Interviewer: A valine on a helix of the tellurium resistance protein TerW, from Enterobacterales, lies among the greasy side chains of a 66-residue minibinder.

The target sequence is: MQLSTRQERVFMLANILGTGKPVAATYIINELGCSEPTLTRVLKELRSTYDAEIKYSKSLHAYHMVQPGQLDKKTLRRMAQALVSNVRFKEEETVSRVFLDKEKKKAVSLSLRMSILRKIDTLARLKDMTRSEAVEMLIGKCADELIRASSSSQK

The starting binder is: QEEEEEEEELRRIFFERLIEFYREFGSARIARMLLRLYYINGGNAEFAIELLRDVIEEFRRRRQQQ

A model of the two together, with the target as the first chain:
Amino acid sequence: MQLSTRQERVFMLANILGTGKPVAATYIINELGCSEPTLTRVLKELRSTYDAEIKYSKSLHAYHMVQPGQLDKKTLRRMAQALVSNVRFKEEETVSRVFLDKEKKKAVSLSLRMSILRKIDTLARLKDMTRSEAVEMLIGKCADELIRASSSSQK
Amino acid sequence: QEEEEEEEELRRIFFERLIEFYREFGSARIARMLLRLYYINGGNAEFAIELLRDVIEEFRRRRQQQ
């Protein structure tokens, strides 16, 4: 379930090439967010671990999986599902780390205009979270930017 | 012709289901990854719908076990 960065790139590249069409090397590098040496290592893993035959066209500057080996449609879909599960795992790990690293929660009483409270409650309902979690989400999305801007103005 | 209409309908279904997923579970990062996988698979709506179905089942299963 949890994937290393290298494993993520291997699974991503498998899905990119799994269409059976030539794919530009520049597109692949951009999609994987990697260097050419890293791409070479990822290609080597597909060739060695999955028996995929992948050719490079100098004229097209493109890679083409001409034989999938073990990368059949079922395997590619499982790889895609693993990529999605890894995103969820990282999200849950971040939330769990926030719970473990979070300071003690303190109850705070605030007087808010009803129009503001209605927006908070609407967000909480739409996201299936508590009012407190909705406030924390809103603060997390925008407070750092506002703090930065205010600090710069005082200098 | 009919193939183009079927593919367009499948694409509409995928995006509709992706929006429903986001409304139910609220994860923008997962919705983005699902969309990304749709595009890197050549805009294959059938693949993306099947993937999304599996993801929704997994998310609902986890919710029921809590």

What surrounds that valine?

Designer: It is target V84, on a helix that also presents R77, A80, V87 and R88 to the binder's second and third helices. The second also reaches target M12, N15, I16 and E31. Every structure and outcome here is computed, with no measured affinity behind it.

Interviewer: Does A28P/M33L improve binding?

Designer: Yes, in the prediction, so it becomes the best design so far. In the second helix, L33 keeps methionine's contacts with target V84 and V87 and adds L83. Branched leucine may fit this hydrophobic patch better. P28, like the alanine, makes no lasting contact, but the mutations' effects cannot be separated.

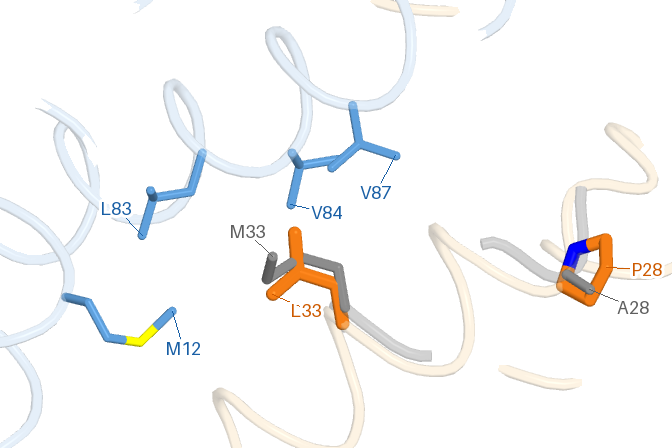
M33L and A28P, with target L83, V84 and V87; old side chains are gray, new ones orange and target residues blue. Each close-up shows one of several predicted models, with close polar atoms joined by dashes; some don't hold up in repeat predictions, and the text doesn't count them.

Interviewer: Describe how adding N41H/E50A compares.

Designer: It is predicted to bind more tightly, and both mutations stay. H41, in the second helix, keeps the hydrogen bond to target N15 and also rests against it, which may help. A50, in the third, gives up salt bridges to target K73 and R77 but still touches R77.

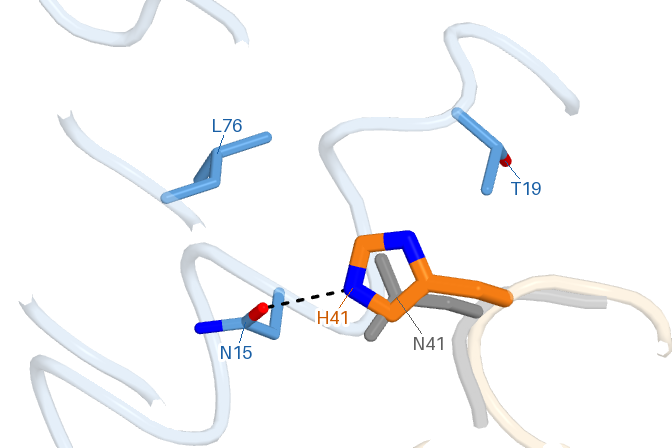
N41H beside target N15, T19 and L76.

Interviewer: Does F47V/F59L bind more tightly than the best design so far?

Designer: No, predicted binding is far weaker. In the third helix, F47 lies against target L76 and R77, and F59 against V84 and R88. With both rings replaced by smaller side chains, no reliable placement emerges.

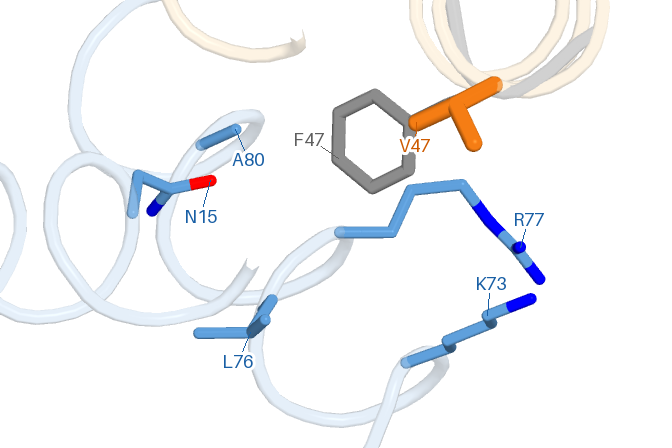
F47V, overlaid on the earlier pose, with target L76, R77 and A80.

Interviewer: Is I40V/F59Q a poorer binder?

Designer: Yes, it is predicted to be much poorer. V40, in the second helix, still meets target N15 and I16. Polar Q59 keeps R88 but loses V84, and binder E58 loses hydrogen bonds to Q81 and S85. The lost hydrophobic cover is a plausible cause.

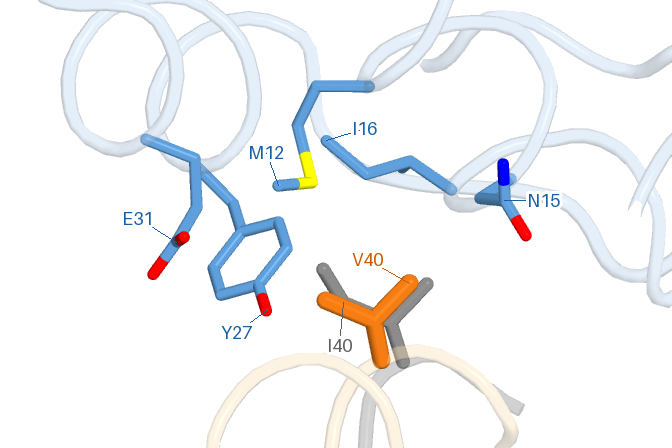
I40V near target M12, N15 and I16.

Interviewer: Does S27N/H41N improve binding?

Designer: No, it makes predicted binding far worse. Loop residue 27 still hydrogen-bonds to target E91, and residue 41 to N15. However, both 41 and binder L37 stop packing against N15. That suggests histidine offers more than a hydrogen bond, though S27N may share the blame.

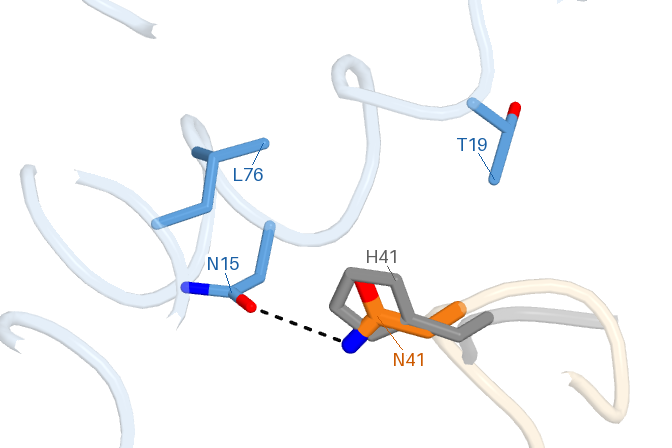
H41N beside target N15, T19 and L76.

Interviewer: How does I40V/F47G compare?

Designer: It is expected to bind far more weakly, and its position on the target is uncertain. Valine shortens the side chain facing target N15 and I16. Glycine removes the ring facing L76 and R77, and may also loosen the helix.

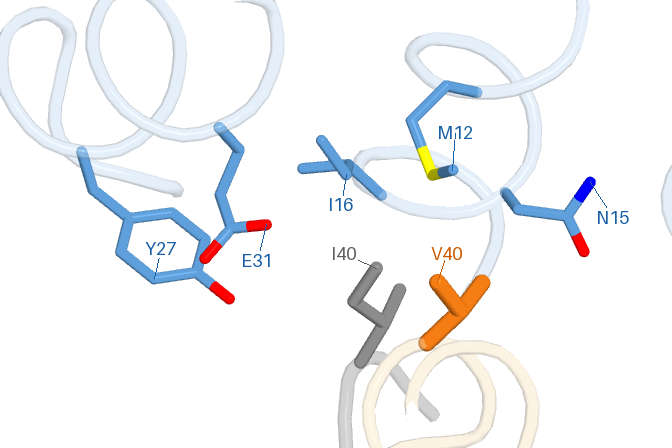
I40V, overlaid on the earlier pose, with target M12, N15 and I16.

Interviewer: Does F47L alone bind more tightly?

Designer: No, modelled binding is far weaker. Leucine still touches target R77 but loses L76, and binder S27, L34 and I40 lose contacts too. With only one mutation involved, I infer that hydrophobicity is insufficient here and the ring's size and shape matter.

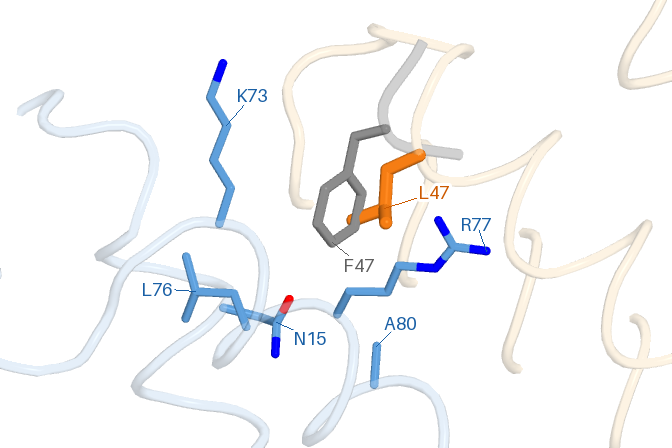
F47L with target L76, R77 and A80.

Interviewer: Is H41Q/F59W a poorer binder?

Designer: Yes, much poorer in the model. Q41 hydrogen-bonds to both the side chain and backbone of target N15, but lacks histidine's packing. W59 keeps R88 and loses V84. An added hydrogen bond and a larger ring apparently cannot replace the earlier fit.

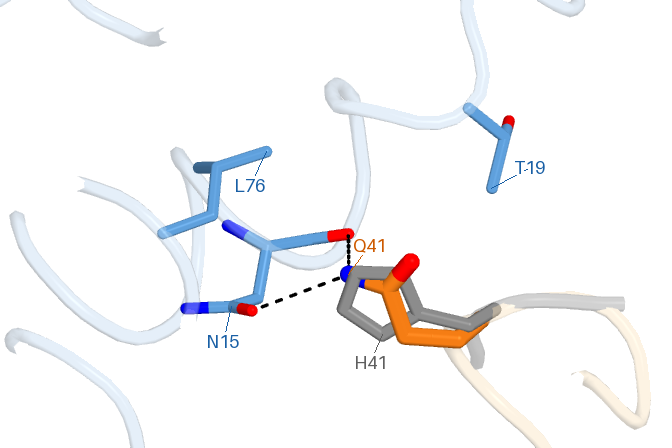
H41Q beside target N15, T19 and L76.

Interviewer: Does R36F/D54N improve binding?

Designer: No, the prediction is far worse. R36, in the second helix, forms a salt bridge and hydrogen bond with target E31, while D54, in the third, pairs with R77. F36 instead lies against M12, I16 and E31, N54 hydrogen-bonds to Q81, and the binder shifts. These new contacts seem a poor trade for complementary charges.

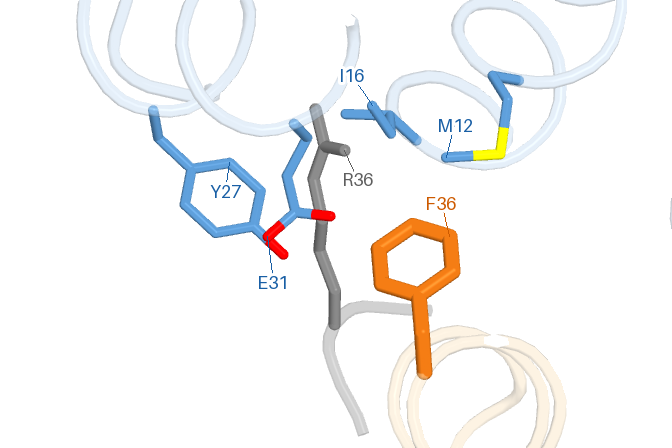
R36F with target M12, I16 and E31.

Interviewer: Describe how I30A binds compared with the best design so far.

Designer: It is predicted to bind more tightly, and is carried forward. I30, in the second helix, leans on target V87 and R88, whereas alanine only grazes the surface. The binder repositions, gaining hydrogen bonds from the F25 backbone and S27 to R88, and from the R29 backbone to E91. Binder R62 also escapes the like charge of R88. Isoleucine's bulk probably obstructed this arrangement.

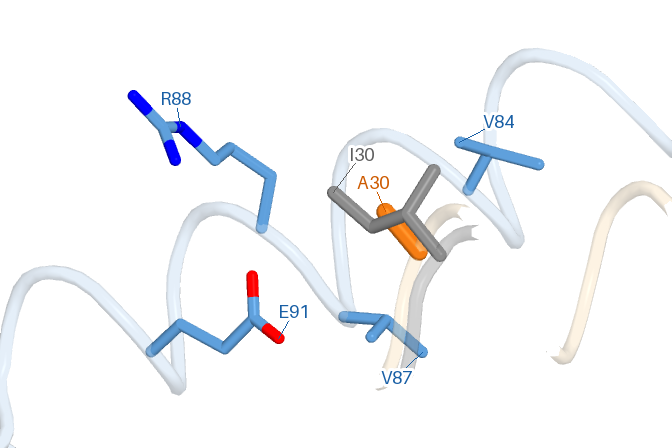
I30A with target V84, V87, R88 and E91.

Interviewer: Does A30M/R62T bind more tightly than that?

Designer: No, predicted binding is far weaker. M30 presses against target V84, V87 and R88, but the binder moves and F25 and S27 lose their hydrogen bonds to R88. In the third helix, T62 trades a salt bridge with target E92 for a hydrogen bond to R88. This is consistent with crowding at 30, without isolating it.

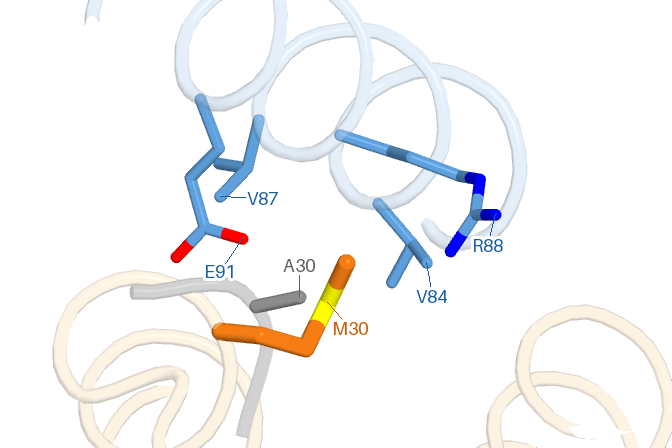
A30M with target V84, V87, R88 and E91.

Interviewer: Is S27D/R62A a poorer binder?

Designer: No, it is predicted to be about equivalent, so the I30A design stays. Serine's hydrogen bonds to target R88 and E91 disappear, as does the E92 salt bridge. Both new residues only brush R88, and the pose shifts. The contacts don't explain why so little is lost.

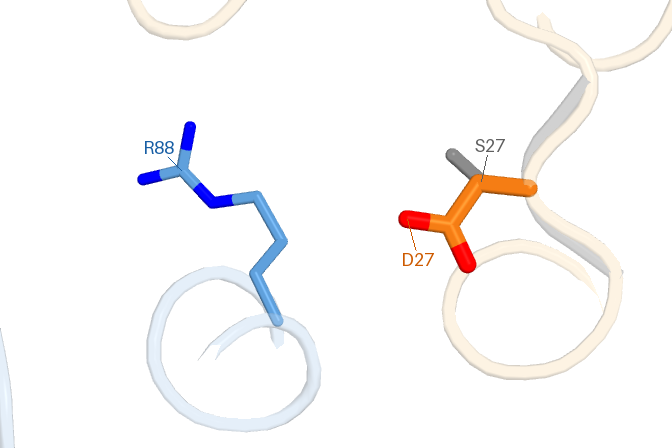
S27D near target R88, with the old binder overlaid on the new pose.

Interviewer: Does L34M/R62K improve binding?

Designer: No, it is roughly neutral in the model and is not kept. M34, in the second helix, covers target V84 as leucine does. K62 loses the E92 salt bridge and just skims M1 and S85. Again that bridge looks dispensable.

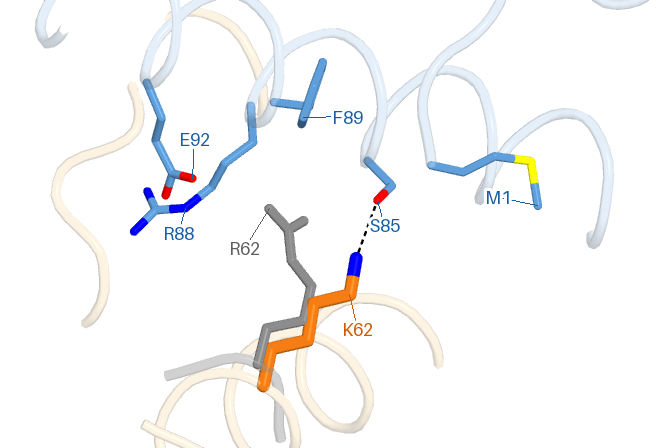
R62K with target S85, R88 and E92.

Interviewer: How does L33Q/F59L compare?

Designer: It is expected to bind far more weakly. Q33 keeps target V84 but loses L83 and V87. F59, by now resting on S85 and R88, gives way to a leucine with no lasting contact. The binder shifts and loses hydrogen bonds to R88 and E91. Either mutation could be responsible.

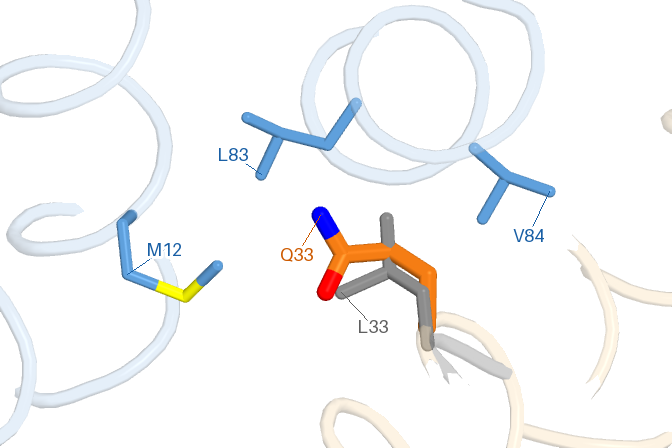
L33Q with target L83 and V84, with the old binder overlaid on the new pose.

Interviewer: Does L33E/F47M bind more tightly?

Designer: No, computed binding is far weaker, with no dependable docking position. Glutamate would put a charge against hydrophobic target L83, V84 and V87, while flexible methionine replaces the ring against L76 and R77. Both plausibly hurt.

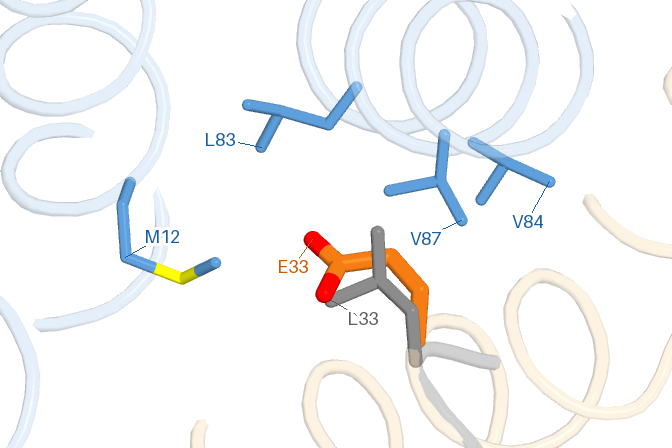
L33E, overlaid on the earlier pose, with target L83, V84 and V87.

Interviewer: Is R36W/V55Y a poorer binder?

Designer: Yes, it is predicted to be much poorer. W36 touches target M12 and I16 and hydrogen-bonds to E31, but cannot form the salt bridge. In the third helix, residue 55 moves from Q81 and V84 to V84 and R88. The binder shifts, losing hydrogen bonds to R88 and the F47 contact with L76. Lost charge, added bulk or both may be the cause.

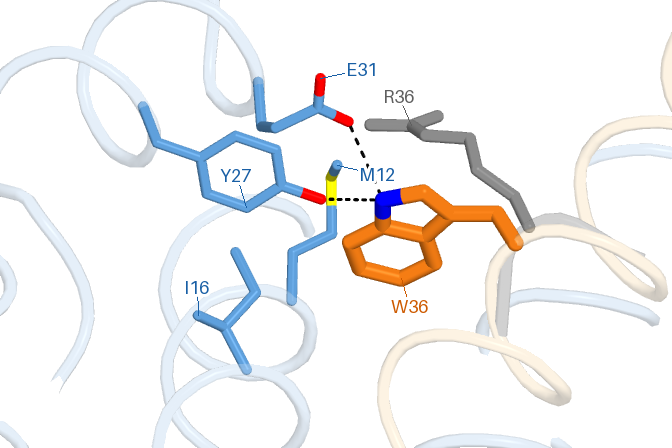
R36W with target M12, I16 and E31.

Interviewer: Which design is best overall?

Designer: The one carrying A28P/I30A/M33L/N41H/E50A. It is predicted to bind far better than the start, with a confidently modelled interface.

Its sequence is: QEEEEEEEELRRIFFERLIEFYREFGSPRAARLLLRLYYIHGGNAEFAIALLRDVIEEFRRRRQQQ

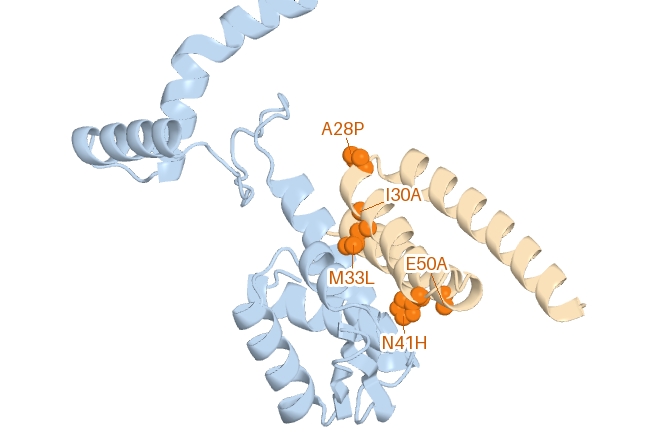
The final complex, with the target pale blue, the binder pale orange and side chains that differ from the start as orange spheres.

Interviewer: What does this target want from a binder?

Designer: The predictions favor hydrophobic cover for target L83, V84 and V87, with leucine at binder position 33 and leucine or methionine at 34. They favor phenylalanine at 47, against L76 and R77, and a small residue at 30, apparently so the binder can hydrogen-bond to R88 and E91. Those last two preferences rest on single mutations and are the clearest.

Paired mutations suggest keeping F59 against S85 and R88, H41 at N15, I40 at N15 and I16, and the salt bridges from R36 to E31 and D54 to R77. The bridges from positions 50 and 62 seem optional. The predictions argue against polar or charged residues at 33, bulk at 30, replacing either phenylalanine, and trading R36 for an aromatic ring.